The starting design was a 71-residue minibinder, two helices joined by a short loop, lying along a helical surface of coiled-coil domain-containing protein 58 from Physalacriaceae.

Target sequence: MRLNRANAVMRDRAREQSGRSGQGTVQDQACSYLWQELMANWSRRTQLVQYCVDVVDKSLQDKKDIVQNDASSPAEQRKAQAEMYTDQVKRTQIHRELTVEVIVRKRSVDAFRSRCKYFEPPATDEEGRKMWFGSQP

Starting binder sequence: EERREEIEFFYALLKYIFSLIGELRFLLNLAREAKSPDDDKYDRLAKRYEKSRKTFRKLLRKAKEALKRAA

The binder's first helix made most of the contacts. Its Phe10, Leu13, Leu14 and Ile17 gathered around target Leu34, while its Leu24, Leu27 and Leu28 met target Leu48. The loop and second helix surrounded target Tyr51 and reached target Glu37, Arg44 and Gln47. All structures and changes in binding described here were predicted, not measured.

## Variant 1: positions 5 and 48

Changing glutamate 5 to alanine and arginine 48 to histidine was predicted to be roughly affinity-neutral, and neither edit was kept. Position 5 had no steady contact in either form. The shorter His48 lost arginine's hydrogen bond to target Gln47 as the pose shifted, suggesting that this bond was dispensable.

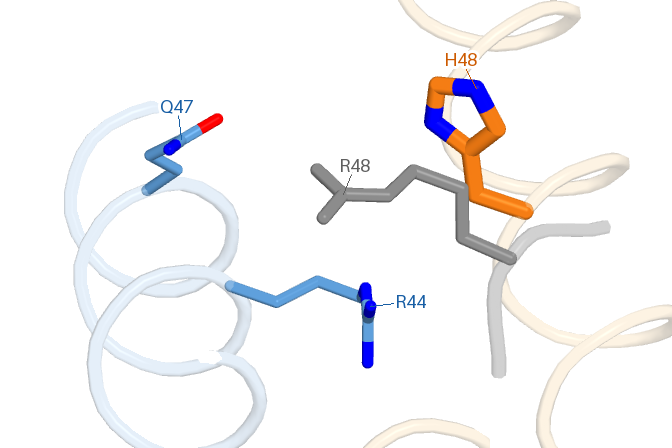
Arginine 48 to histidine beside target Arg44 and Gln47, with the old side chain gray, the new one orange and target residues blue. Dashes in these pictures mark polar contacts in a single prediction; a bond that most other predictions lack is treated as absent in the text.

## Variant 2: positions 20 and 35

When leucine 20 to methionine and lysine 35 to valine were introduced, the predicted complex was weaker. Leu20's backbone had hydrogen-bonded to target Arg45, and Lys35 had only grazed target Tyr51 and Val55. The variant could not be placed reliably, so the cause remained unclear.

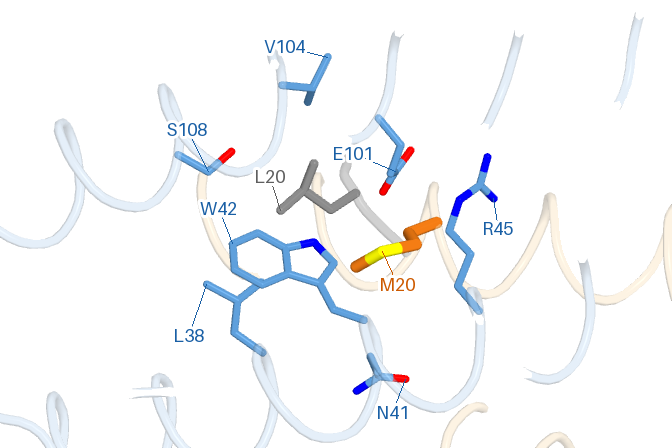
Leucine 20 to methionine among target residues including Asn41, Trp42 and Arg45.

## Variant 3: positions 27 and 42

With leucine 27 to lysine and tyrosine 42 to histidine, the binder was expected to bind far worse. Leu27 had rested against target Leu48, Val49 and Glu97, and Tyr42 against target Tyr51. No dependable pose emerged. Putting a charge into a largely hydrophobic contact may have been costly, though histidine could share the blame.

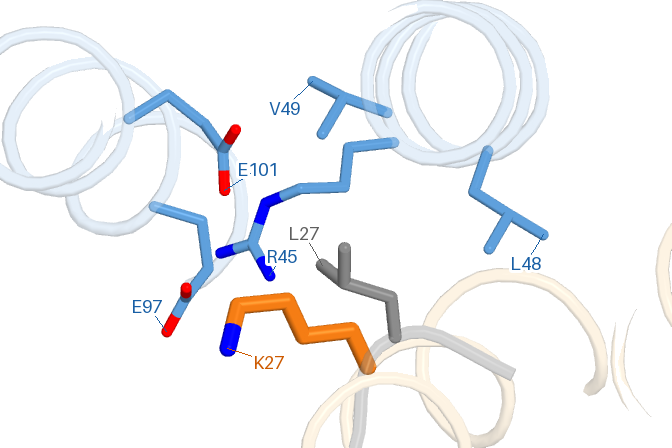
Leucine 27 to lysine, overlaid on the earlier pose, near target Leu48, Val49 and Glu97.

## Variant 4: positions 39 and 56

For predicted binding, aspartate 39 to isoleucine with phenylalanine 56 to aspartate was strongly detrimental. The new pose was uncertain, but isoleucine's side chain could not reproduce Asp39's hydrogen bond to target Tyr51. Phe56 had lain against target Glu37, which would probably repel an aspartate.

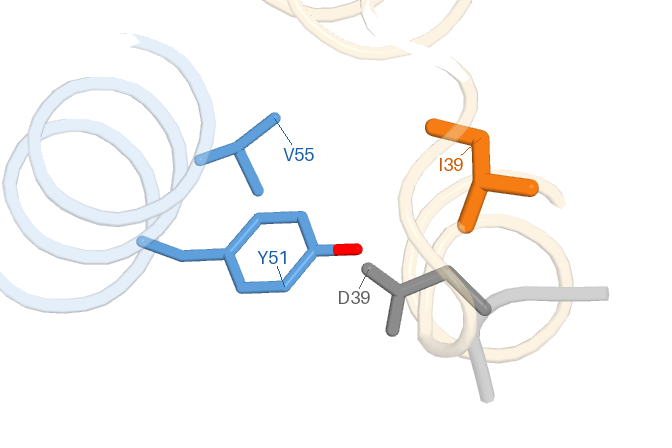
Aspartate 39 to isoleucine beside target Tyr51 and Val55.

## Variant 5: positions 52 and 56

The variant with serine 52 to arginine and phenylalanine 56 to threonine trailed the starting design in predicted binding. Ser52 had hydrogen-bonded to target Arg44, so arginine risked bringing two positive charges together. Threonine removed the ring that had met target Glu37. Without a trustworthy pose, both explanations remained tentative.

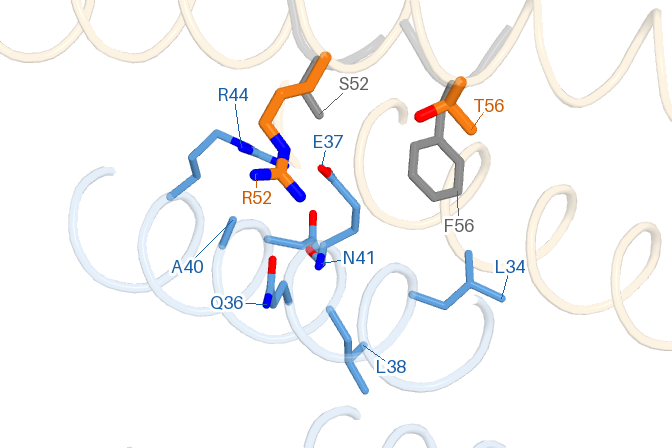
Serine 52 to arginine and phenylalanine 56 to threonine, overlaid on the earlier pose, near target Glu37, Asn41 and Arg44.

## Variant 6: positions 12 and 14

Grafting alanine 12 to methionine and leucine 14 to glutamate onto the starting design greatly loosened its modelled grip. Ala12 had just brushed target Arg115, whereas Leu14 had helped cover target Leu34. The variant's placement was unreliable, but a carboxylate plausibly suited that hydrophobic patch poorly.

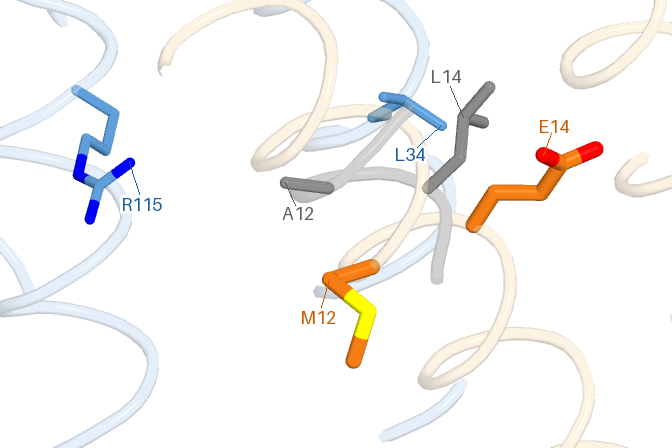
Alanine 12 to methionine and leucine 14 to glutamate, with target Leu34 and Arg115.

## Variant 7: positions 30 and 56

Leucine 30 to isoleucine with phenylalanine 56 to tyrosine was predicted to be strongly affinity-enhancing, and this became the best design so far. Ile30 kept the contact with target Ile94 and added target Lys90. Tyr56 hydrogen-bonded to target Glu37 and Asn41, where phenylalanine had only leaned on Glu37.

Tyrosine keeps the ring that aspartate and threonine lacked and adds a hydroxyl, which probably suited this polar patch, although neither edit was tested alone. The pose shifted, costing binder Leu20 and Ser52 their hydrogen bonds and binder Tyr42 its packing on target Tyr51.

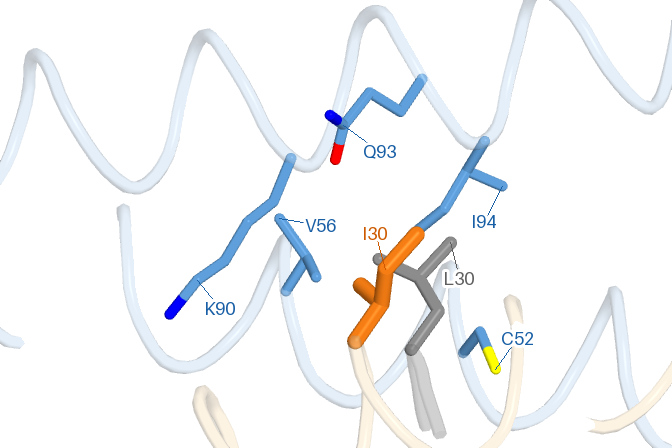
Leucine 30 to isoleucine near target Lys90, Gln93 and Ile94.

## Variant 8: positions 45 and 55

When leucine 45 to phenylalanine and threonine 55 to glutamate were added, the predicted complex was tighter, and both were carried forward. Phe45 retained leucine's contacts with target Leu48 and Tyr51 and also reached target Gln47. The pose shifted, bringing binder Leu27 against target Cys52. Position 55 made no steady contact before or after, so the broader ring was the likelier contributor.

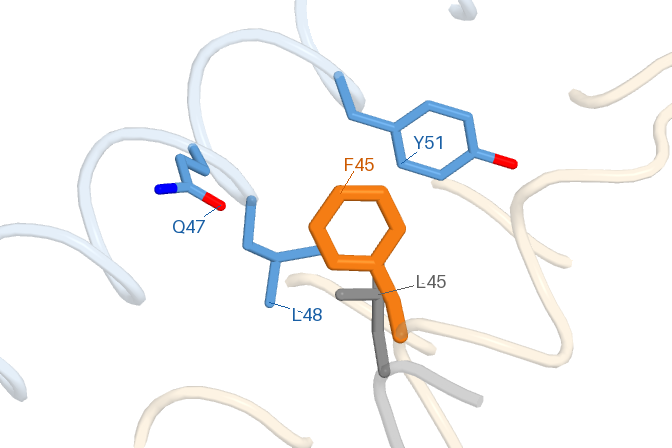
Leucine 45 to phenylalanine against target Gln47, Leu48 and Tyr51.

## Variant 9: positions 31 and 34

With alanine 31 to leucine and alanine 34 to tryptophan, the binder was expected to bind far worse than the best design so far. Leu31 added target Cys52 and Val55 to alanine's contact with Tyr51. Trp34 spread from target Val56 to Ser59, Asp87 and Lys90. However, the pose moved and binder Asp39 stopped packing on target Tyr51. The extra bulk may have prevented close seating despite touching more of the target.

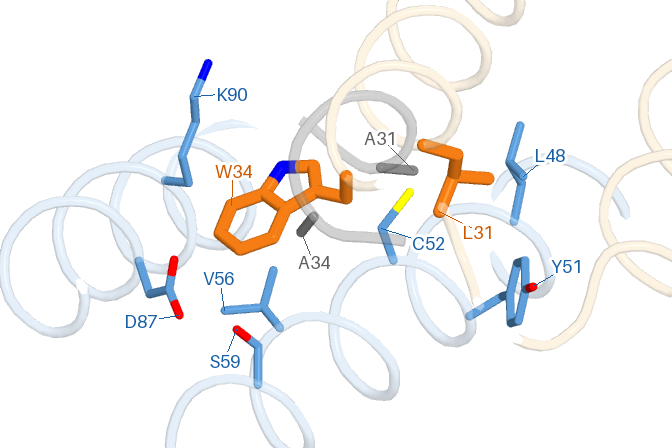
Alanine 31 to leucine and alanine 34 to tryptophan near target Tyr51, Cys52, Val56 and Lys90.

## Variant 10: positions 10 and 23

For predicted binding, phenylalanine 10 to tyrosine with glutamate 23 to arginine was about neutral, and was not kept. Tyr10 stayed on target Leu34 but exchanged target Ala30 for Leu3. Glu23 had formed a salt bridge with target Arg45 while sitting near target Glu97. Arg23 reversed those relationships, apparently trading one attraction and repulsion for another.

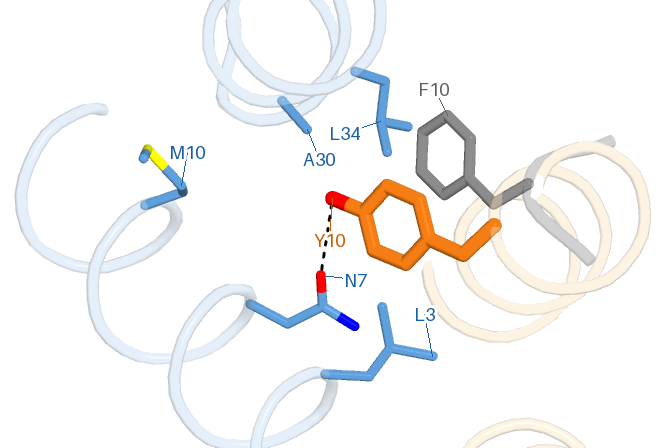
Phenylalanine 10 to tyrosine near target Leu3, Ala30 and Leu34.

## Variant 11: positions 6 and 28

The variant with glutamate 6 to lysine and leucine 28 to methionine fell behind the best design so far in predicted binding. Lys6 only skimmed target Gln27, where glutamate had packed, and Met28 kept leucine's contact with target Leu48. Binder Tyr42 even regained target Tyr51, so the contacts did not clearly explain the decline.

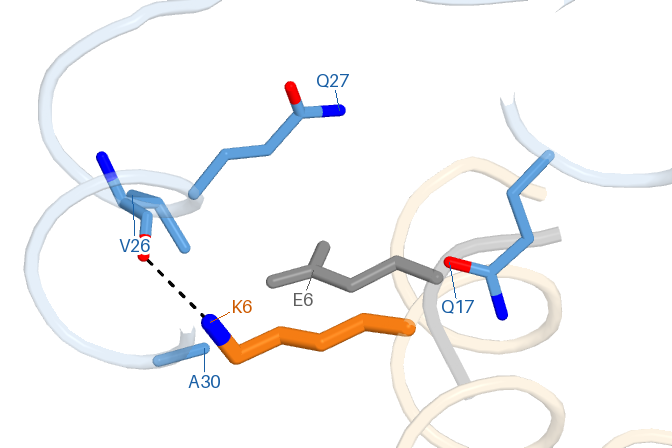
Glutamate 6 to lysine near target Val26 and Gln27, with the old binder overlaid on the new pose.

## Variant 12: positions 2 and 70

Adding glutamate 2 to methionine and alanine 70 to tyrosine left the modelled grip essentially unchanged, and both were dropped. Met2 gained a contact with target Val26, while Tyr70 lost alanine's faint touch on target Arg2. Both lay near the binder's ends, which seemed to contribute little.

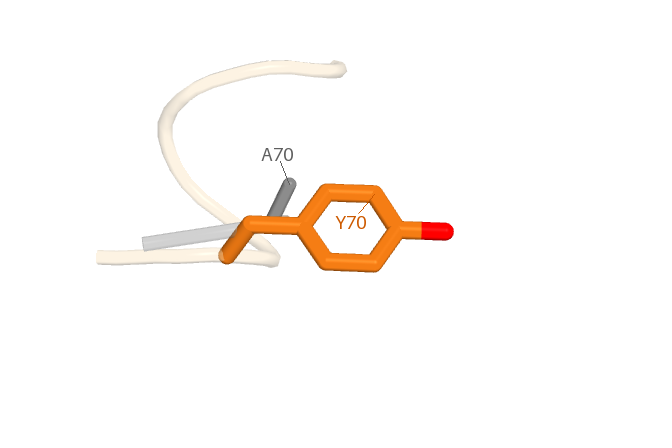
Alanine 70 to tyrosine, with the old binder overlaid on the new pose and no target residue close enough to draw.

## Variant 13: positions 9 and 24

Phenylalanine 9 to leucine with leucine 24 to isoleucine was predicted to be affinity-reducing. Leu9 kept target Arg115 but exchanged target Ala111 and Phe112 for Gln27 and Cys116. Ile24 held target Leu48 but lost Arg45. Binder Tyr16 also moved its hydrogen bond from target Trp42 to Ser108. Losing either the aromatic packing or the Arg45 contact could have mattered.

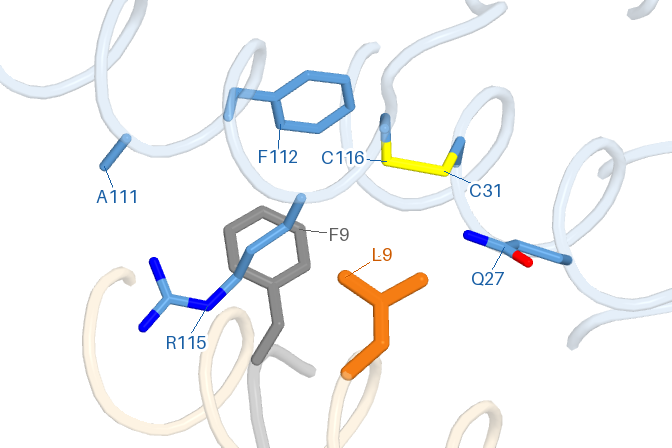
Phenylalanine 9 to leucine among target Gln27, Phe112, Arg115 and Cys116.

## Variant 14: positions 1 and 24

When glutamate 1 to methionine and leucine 24 to asparagine were introduced, the predicted complex was tighter, making this the best design so far. Position 1 had no steady contact either way. Asn24 still touched target Leu48 and replaced leucine's packing on target Arg45 with a hydrogen bond. An amide oxygen is a natural partner for arginine, and isoleucine had offered nothing comparable. This plausibly outweighed what the shifted pose lost: binder Ala34's contact with target Val56 and binder Arg48's bond to target Gln47.

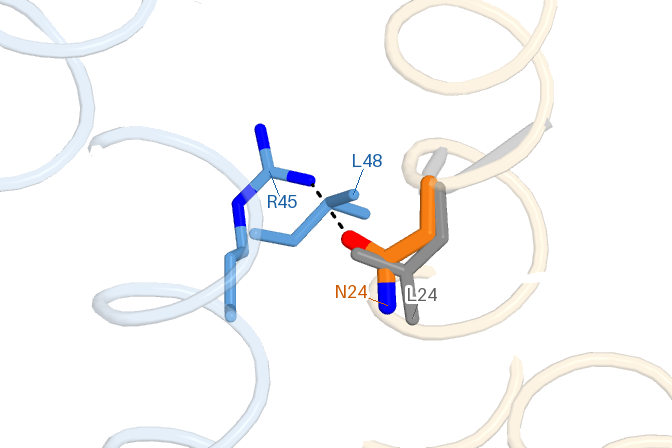
Leucine 24 to asparagine beside target Arg45 and Leu48.

## Variant 15: positions 62 and 68

With lysine 62 to leucine and lysine 68 to glutamate, the binder was expected to bind about as well, and neither edit was retained. Position 62 went from grazing target Asn4 to grazing target Leu3, and position 68 never engaged steadily. These charges were probably too peripheral to matter.

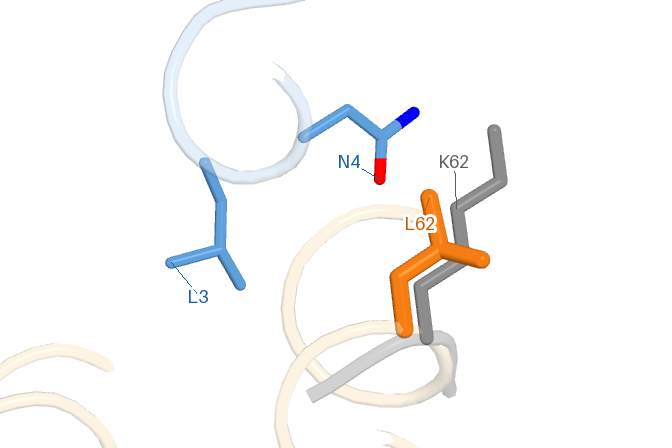
Lysine 62 to leucine near target Leu3 and Asn4.

## Variant 16: positions 6 and 28

For predicted binding, glutamate 6 to glutamine with leucine 28 to valine was approximately neutral, and was set aside. The pose shifted, Gln6 settled against target Gln27, which glutamate had by now only brushed, and Val28 still reached target Leu48. Leucine, methionine and valine all made that contact, so it alone could not explain why variant 11 fared differently.

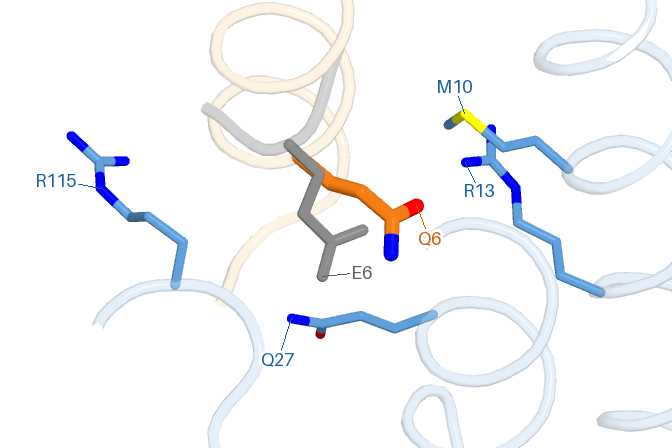
Glutamate 6 to glutamine near target Gln27 and Arg115.

## Variant 17: positions 13 and 59

The variant with leucine 13 to methionine and leucine 59 to lysine resembled the best design so far in predicted binding, and did not replace it. Met13 kept target Leu34, Leu38 and Phe112 and added target Met10. Leu59 had scarcely met target Met1 and Leu3, whereas Lys59 hydrogen-bonded to target Tyr33 and formed a salt bridge with target Glu37. The cost of ordering and desolvating these flexible side chains may have offset their new contacts.

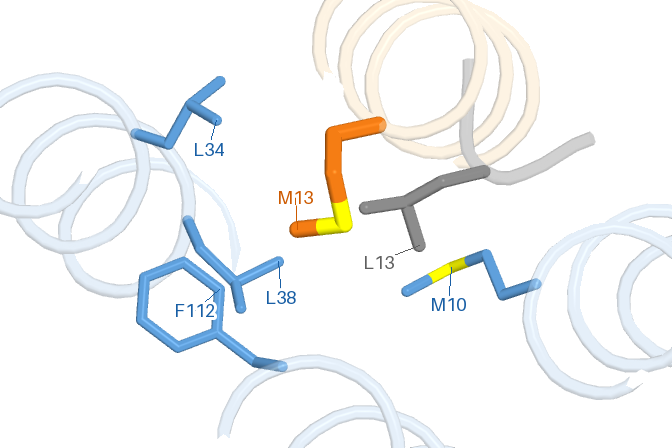
Leucine 13 to methionine among target Met10, Leu34, Leu38 and Phe112.

## The resulting design

Variant 14 was the best overall, carrying Met1, Asn24, Ile30, Phe45, Glu55 and Tyr56. It was predicted to bind far better than the starting design, with a confidently modelled interface.

Final binder sequence: MERREEIEFFYALLKYIFSLIGENRFLLNIAREAKSPDDDKYDRFAKRYEKSRKEYRKLLRKAKEALKRAA

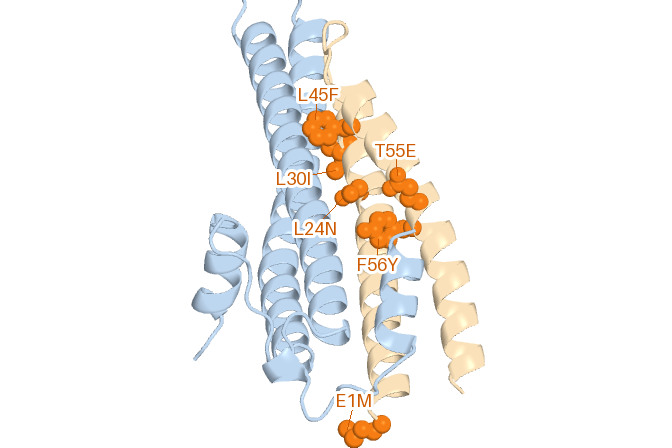
The whole final complex, with the target pale blue, the binder pale orange and side chains that differ from the start as orange spheres.

## What this target wants

The predictions favored two hydrophobic anchors. Binder Phe9, Phe10, Leu13, Tyr16 and Ile17 covered the patch around target Leu34, Leu38 and Phe112. Binder Leu27, Leu28 and Phe45 met target Leu48, with Phe45 and Asp39 holding target Tyr51 and Ile30 reaching target Lys90 and Ile94. Between the anchors, the predictions favored uncharged hydrogen-bonding side chains: Asn24 toward target Arg45, and Tyr56 toward target Glu37 and Asn41.

They disfavored variants with charges at binder positions 14 or 27, added bulk at 31 and 34, or no ring at 9 or 56. Because edits came in pairs, these preferences remained inferences about individual positions. Extra contacts at the margins brought no clear predicted gain.